Scientist: The target is the HTH dtxR-type domain-containing protein from Hornefia.

Its sequence is: MKLTSSHLKYLLAIYEIAKETPEVSSSGIARKLSVSKPSVSTMLVSLQERGFLVKERYGKVHLTDSGYQIARRISENVDTLVDNLPKTGLALTSGEIHAIACIVATEMPDKNFTSV

The starting nanobody is: QVQLVESGGGLVQPGGRLRLSCAASGFTDDISAYQWYRQSPGTERELVAAIVVRDGETDYGDSVKGRFTISRDNAKTTVYLEMNSLKPEDTATYYCSAVTRSGEYWGRGTQVTVSS

Predicted starting complex, target first:
Amino acid sequence: MKLTSSHLKYLLAIYEIAKETPEVSSSGIARKLSVSKPSVSTMLVSLQERGFLVKERYGKVHLTDSGYQIARRISENVDTLVDNLPKTGLALTSGEIHAIACIVATEMPDKNFTSV
Amino acid sequence: QVQLVESGGGLVQPGGRLRLSCAASGFTDDISAYQWYRQSPGTERELVAAIVVRDGETDYGDSVKGRFTISRDNAKTTVYLEMNSLKPEDTATYYCSAVTRSGEYWGRGTQVTVSS
């Protein structure tokens, strides 16, 4: 089964939260992605079934090695986009640059992710 | 094909009420939750209400608690947002959303304008 853009957005979000805090929670994911708690719950179950993360008690989440490797590669693509978007000459804030990079990296992913 | 169609938007005076409807069709994955989001020009999209299919549990954005109610019909194909005590700040495009294991699906939106 293919990973969808939504699956990739969640993996990237979890990866980014983990760089900033020792614990990744369902509520933290919901806040970062501006999605409802049911949306987070549904997608975490889907990703856990596919072997990309583990849900623990109290809504805590850890990426597996497979999930981490996918999220890291997406994050590398985000970093590349962040470095290059300012060169377009568009008047973008750093927040807007990061948001656009995340959209592009997850909506137009490396084909190696979507053919699992 | 997957379709979410909103209706019931319009112009209403402050203190008024509206009922939005959303018809879902064409889904092949099970829907785990339905949601309403809204967005005003120049702002981020925000969660208004959510309802979990399995148990009927609801969640609401802080700014609408006690004024808005999400519900589903007996056939489970239509979702409603009952909006009471409407304020100018509620003026926005309202979007219906369905959550599946593949991600979120969105309608095209219906406009609600609260103005004297």

Every structure and outcome here is a computational prediction, with no assay behind it.

What does Ser102Arg, in the binder's CDR3 loop, do?

Colleague: It is expected to make little difference. Ser102 hydrogen-bonds through its backbone to target Thr4, and arginine keeps that bond while resting against target Met1 and Thr4. A backbone bond needs no particular side chain, and the added contact at the tip of the target chain apparently offers little. The starting sequence remains the working design.

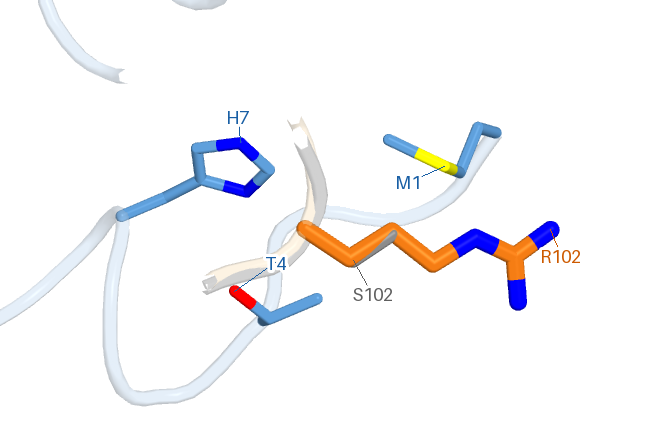
Ser102Arg beside target Met1, Thr4 and His7, with the old side chain gray, the new one orange and target residues blue. Throughout, dashed lines are the polar contacts of just the one model drawn; the text follows the consensus of the predictions, so the two can differ.

Scientist: What about Arg101Leu with Ser102Glu, both in CDR3?

Colleague: That mutant outperforms the start in silico and becomes the working design. Leu101 gives up arginine's salt bridge to target Glu49, but keeps the backbone hydrogen bonds to target His7 and Ser46 and lies against Val45 and Ser46 on a target helix. Glu102 retains the backbone bond to target Thr4, nestles against it and forms a salt bridge with target Arg50. The new nonpolar contact, the new charge pair or both could account for the gain.

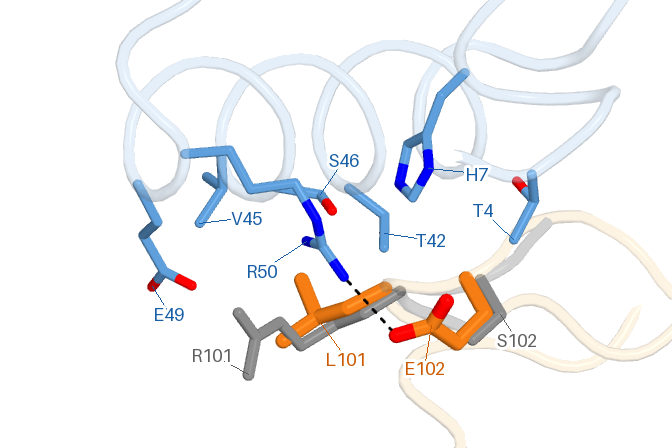
Arg101Leu and Ser102Glu with target Thr4, His7, Val45, Ser46, Glu49 and Arg50.

Scientist: And Gly103Leu, one step along the loop?

Colleague: It is expected to hurt badly. Gly103 only grazes target Ser6 and Met43, and with leucine there the binder has no reliable predicted placement. A branched, greasy side chain may fit poorly beside the target's serine, though that is an inference. Glycine stays.

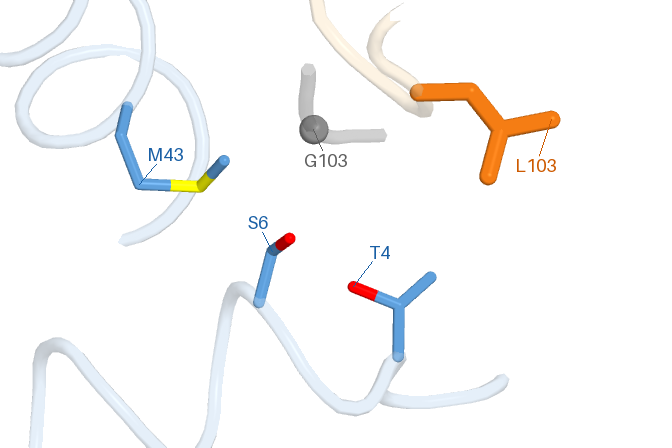
Gly103Leu near target Thr4, Ser6 and Met43.

Scientist: How does Ser32Phe, in CDR1, fare?

Colleague: It is far inferior by the score and is dropped. Ser32 sits against target Thr42 and hydrogen-bonds to it. Phenylalanine lacks the hydroxyl, and the binder adopts a different pose, with Phe32 against target Ile70 and Arg73. The ring may be too large for the original site.

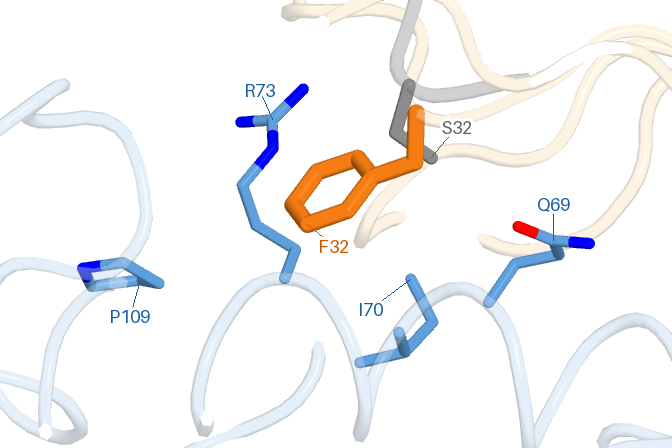
Ser32Phe with target Gln69, Ile70, Arg73 and Pro109, the old binder superimposed on the new pose.

Scientist: Suppose CDR3 takes Thr100Tyr and Gly103Thr together.

Colleague: The pair underperforms by a wide margin in silico, so neither is kept. Thr100 makes only glancing contact with target Thr42 and Met43, as Gly103 does with target Ser6 and Met43. The mutant cannot be placed with confidence. Tyrosine's bulk or threonine's branching next to the backbone could distort the loop, but their effects can't be separated.

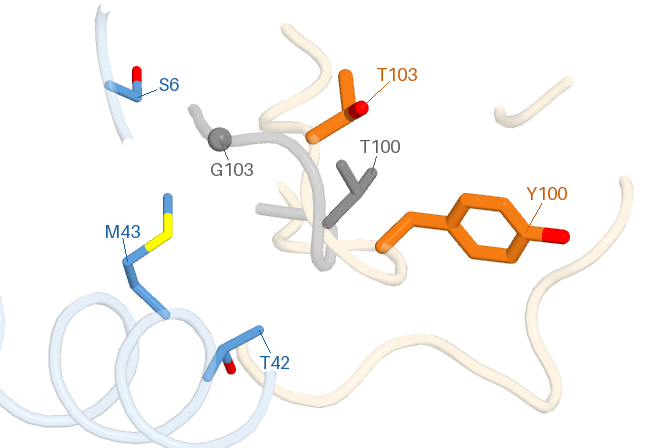
Thr100Tyr and Gly103Thr near target Ser6, Thr42 and Met43.

Scientist: What happens with Gly103Asp?

Colleague: It is expected to enhance affinity and joins the working design. Where glycine hardly reaches the target, Asp103 leans on target Thr4 and hydrogen-bonds to target Ser6. Elsewhere, binder Gln35 settles against target Ser36 and binder Tyr37 against target Val35, although binder Ser32 loses its bond to target Thr42. Aspartate has roughly leucine's shape, so the contrast suggests that polarity matters beside these target hydroxyls.

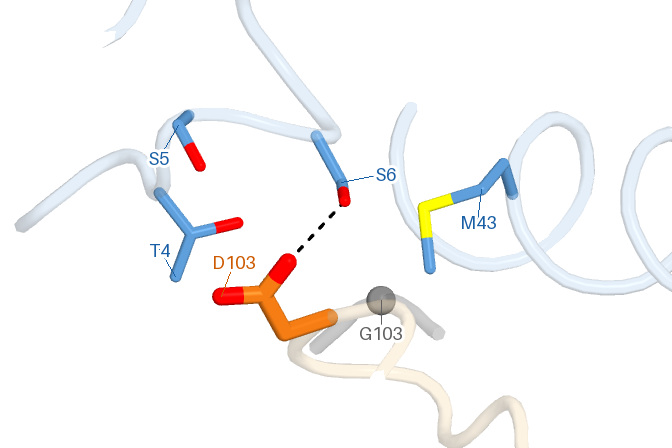
Gly103Asp with target Thr4, Ser5, Ser6 and Met43.

Scientist: And Val99Gln, earlier in CDR3?

Colleague: It is about level by the score, so valine stays. Val99 rests on target Ser39 and Thr42. Glutamine preserves both contacts, reaches target Met43 and hydrogen-bonds to target Ser39, while binder Ser32 regains its bond to target Thr42. However, binder Leu101 loses contact with target Val45, and binder Asp103 loses its bond to target Ser6. The gains and losses seem to cancel.

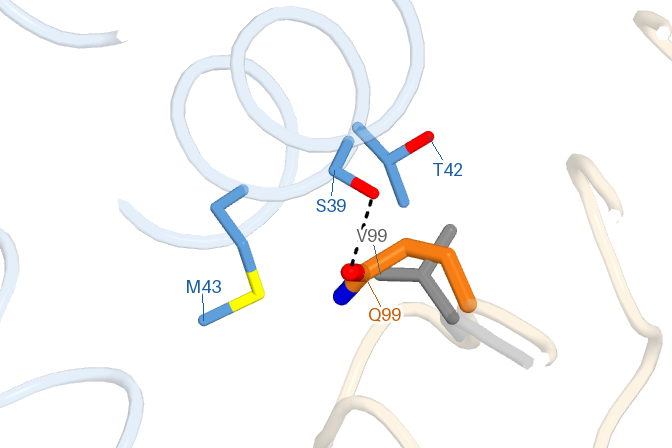
Val99Gln beside target Ser39, Thr42 and Met43.

Scientist: What does Gln35Leu do in CDR1?

Colleague: It is expected to reduce affinity and is left out. The amide of Gln35 hydrogen-bonds to target Ser36 and Ser39. Leucine still touches target Ser36 but can make neither bond. Binder Glu104 also trades its bond to target Ser39 for a bond and close contact with target Tyr10. These two serines appear to prefer a polar partner.

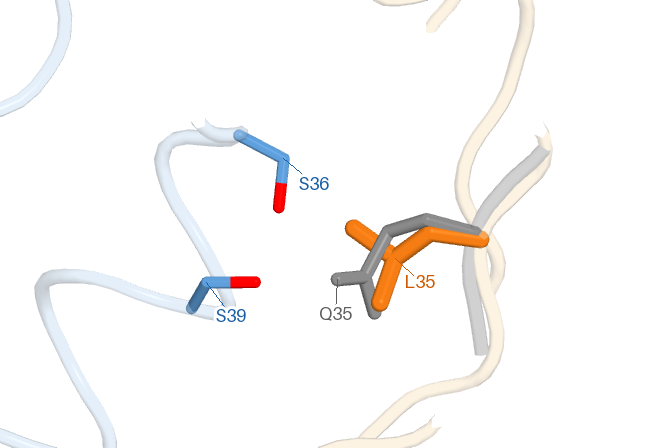
Gln35Leu facing target Ser36 and Ser39.

Scientist: How about Thr100Ser with Leu101Tyr?

Colleague: In silico, that mutant greatly underperforms the working design, which stands. Leu101 by now lies across target Thr42, Val45 and Ser46, with its backbone bonded to target His7 and Ser46, whereas Thr100 merely brushes the target. No dependable pose emerges after the change. A rigid ring at 101 might crowd the helix, but losing threonine's methyl group could also alter the loop.

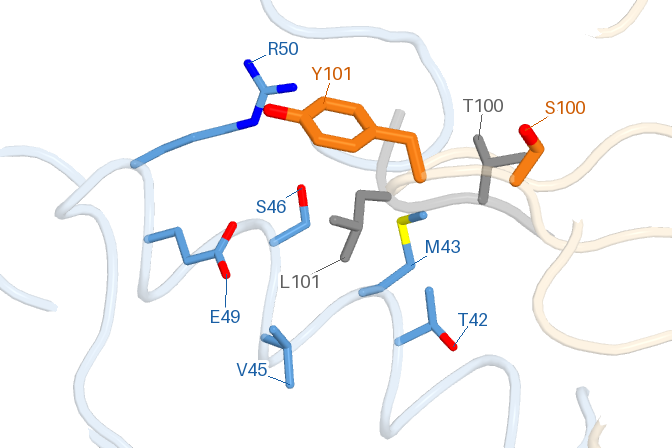
Thr100Ser and Leu101Tyr overlaid on the earlier pose, near target Thr42, Met43, Val45 and Ser46.

Scientist: And Thr100Asn with Asp103Gln?

Colleague: This pair is superior by the score, and both substitutions enter the working design. Asn100, like threonine, only skims target Thr42 and Met43. Gln103 sits loosely by target Thr4, Ser6 and Met43, without aspartate's hydrogen bond. Binder Ser32 recovers its bond to target Thr42 but fits less snugly against it. Both new residues are polar and uncharged, but the contacts don't explain the improvement.

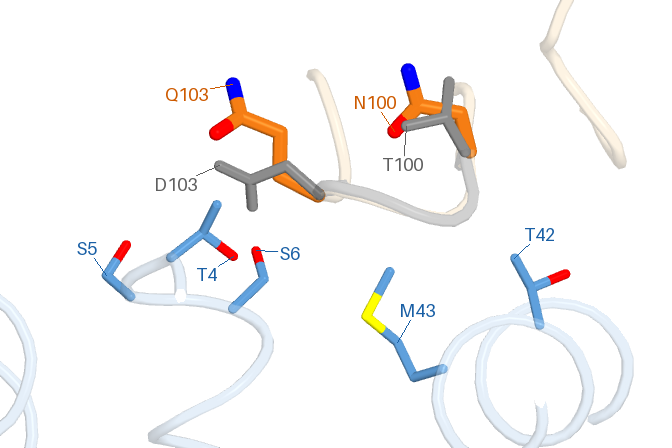
Thr100Asn and Asp103Gln with target Thr4, Ser6, Thr42 and Met43.

Scientist: What is the prediction for Val99Ala?

Colleague: It is expected to reduce affinity sharply, and valine is retained. Valine's two methyl groups let it span target Ser39 and Thr42, while with alanine the binder's position becomes uncertain. Since glutamine is tolerated here, the requirement is probably enough side chain to reach the helix, whether polar or not.

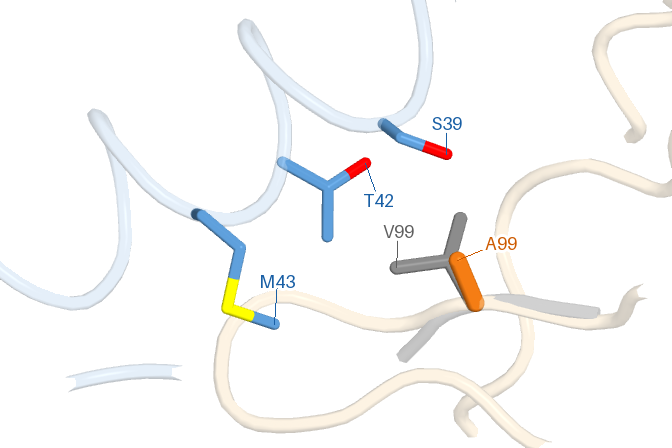
Val99Ala overlaid on the earlier pose, beside target Ser39, Thr42 and Met43.

Scientist: What if Ser32Leu is combined with Leu101Arg, which restores the starting residue?

Colleague: The combination is expected to hurt and isn't adopted. Leu32 touches target Thr42 but cannot supply serine's hydrogen bond. Arg101 keeps the backbone bonds and the contact with target Ser46, and restores the salt bridge to target Glu49, yet loses leucine's contacts with target Thr42 and Val45. That charge pair seems insufficient to offset the losses, though either substitution could be responsible.

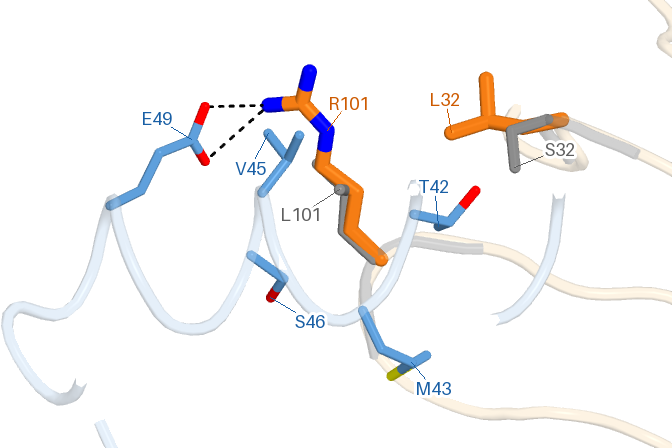
Ser32Leu and Leu101Arg with target Thr42, Val45, Ser46 and Glu49.

Scientist: How do Asp59Ser in CDR2 and Gln103Thr in CDR3 do together?

Colleague: They are much inferior by the score, leaving the working design unchanged. Asp59 has only faint contact with target Lys37, as Gln103 does with target Thr4, Ser6 and Met43, yet the mutant has no trustworthy pose. Removing a negative charge near that lysine may matter. Threonine at 103 also appears in an earlier unfavorable pair, which makes it suspect without isolating it.

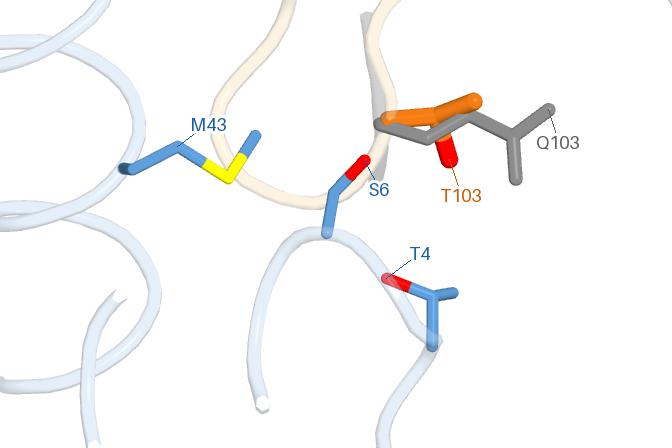
Gln103Thr overlaid on the earlier pose, near target Thr4, Ser6 and Met43.

Scientist: And Ala33Tyr, in CDR1?

Colleague: It underperforms severely in silico, so alanine stays. The methyl group of Ala33 sits against target Pro38, a close fit between small nonpolar surfaces. With tyrosine, no convincing complex is predicted, most likely because there is no room for the ring.

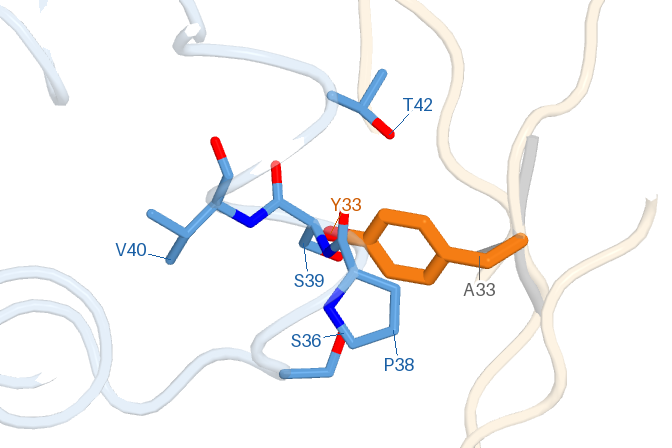
Ala33Tyr overlaid on the earlier pose, with target Ser36, Pro38, Ser39 and Thr42.

Scientist: What about Ala33Gly with Leu101Ser?

Colleague: That mutant is expected to hurt a great deal and is set aside. Gly33 loses the contact with target Pro38 and finds no stable replacement. Ser101 keeps the backbone bonds to target His7 and Ser46 but no longer covers target Thr42, Val45 and Ser46. Both substitutions remove nonpolar surface, suggesting that those bonds need side-chain packing to support them, though each position's share is unknown.

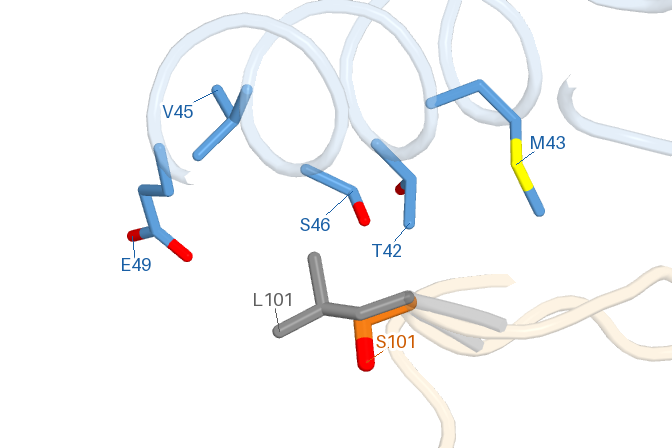
Leu101Ser beside target Thr42, Val45, Ser46 and Glu49.

Scientist: How does CDR3 take Val99Ile with Glu104Arg?

Colleague: By the score, the result is far inferior, and neither carries forward. Val99 contacts target Ser39 and Thr42, while Glu104 hydrogen-bonds to target Ser39 and, through its backbone, to target Ser6. The mutant's placement is unresolved. Reversing the charge and lengthening the side chain at 104 is the more drastic change, but isoleucine's extra carbon can't be cleared of blame.

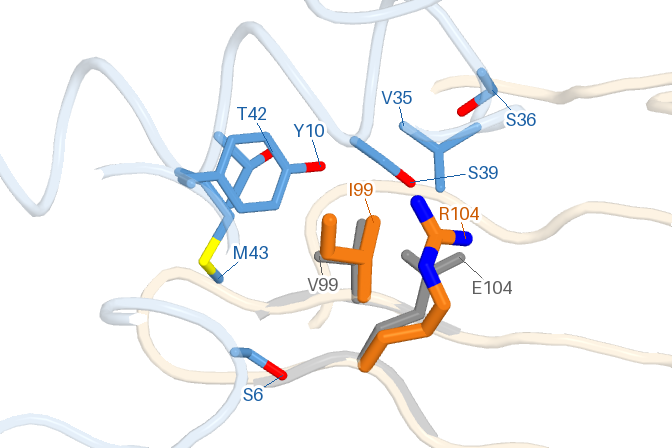
Val99Ile and Glu104Arg overlaid on the earlier pose, with target Ser6, Tyr10, Ser39 and Thr42.

Scientist: And Ala33Leu with Leu101Phe?

Colleague: They are expected to reduce affinity greatly, so the working design holds. Ala33 fits against target Pro38 and Leu101 against target Thr42, Val45 and Ser46, and enlarging both leaves no credible pose. Both replacements are still nonpolar, which points to size or shape at one or both sites.

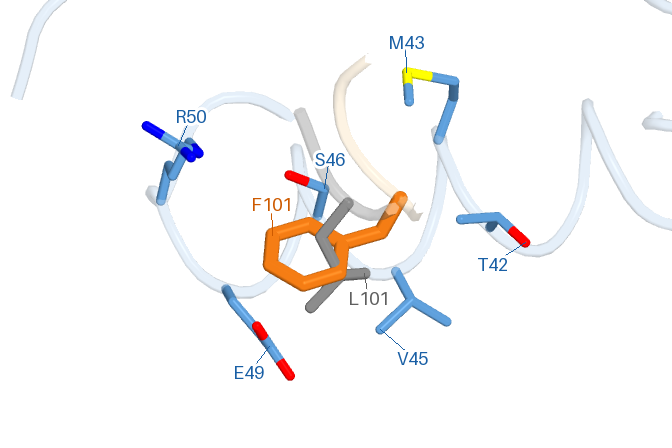
Leu101Phe overlaid on the earlier pose, near target Thr42, Val45, Ser46 and Glu49.

Scientist: Which design is best overall?

Colleague: The one carrying Thr100Asn, Arg101Leu, Ser102Glu and Gly103Gln, all in CDR3. It far outperforms the start in silico, and its interface is predicted with confidence.

Its sequence is: QVQLVESGGGLVQPGGRLRLSCAASGFTDDISAYQWYRQSPGTERELVAAIVVRDGETDYGDSVKGRFTISRDNAKTTVYLEMNSLKPEDTATYYCSAVNLEQEYWGRGTQVTVSS

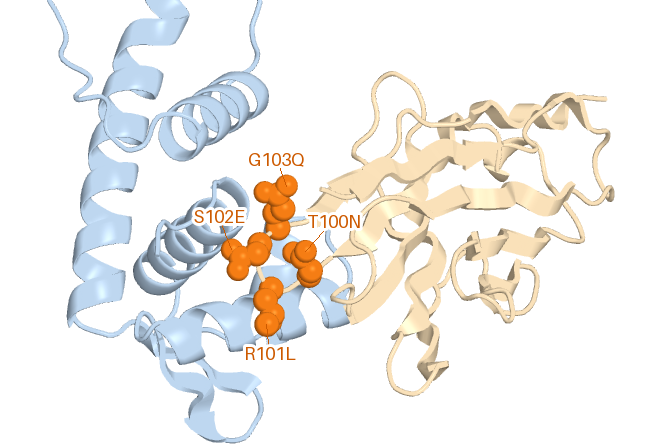
The whole final complex, with the target pale blue, the binder pale orange and side chains that differ from the start as orange spheres.

Scientist: So what does this target want from a binder?

Colleague: The predictions favor closely fitted side chains along the target helix from Pro38 to Arg50. On the binder, that means alanine at 33 against target Pro38, supported by binder Ala50 and Val52, and a small hydrogen-bonding serine at 32 for target Thr42. Position 99 needs the reach of valine or glutamine. Leu101 and Glu102 are favored as a pair, combining backbone hydrogen bonds with nonpolar contact at target Val45 and a salt bridge to target Arg50.

Around the target's serines, they favor polar partners: binder Gln35 and Glu104 for target Ser39, and at binder position 103 either aspartate or, better, glutamine together with Asn100. The binder's framework residues Tyr37, Arg45 and Leu47 meet the target loop from Ser34 to Ser36, though no mutant tests them.

The predictions argue against aromatic rings at binder positions 32 and 33, alanine at 99, and leucine at 35 or 103. Rings or serine at 101, glycine or leucine at 33, threonine at 103 and arginine at 104 also look risky, but that evidence comes only from paired substitutions.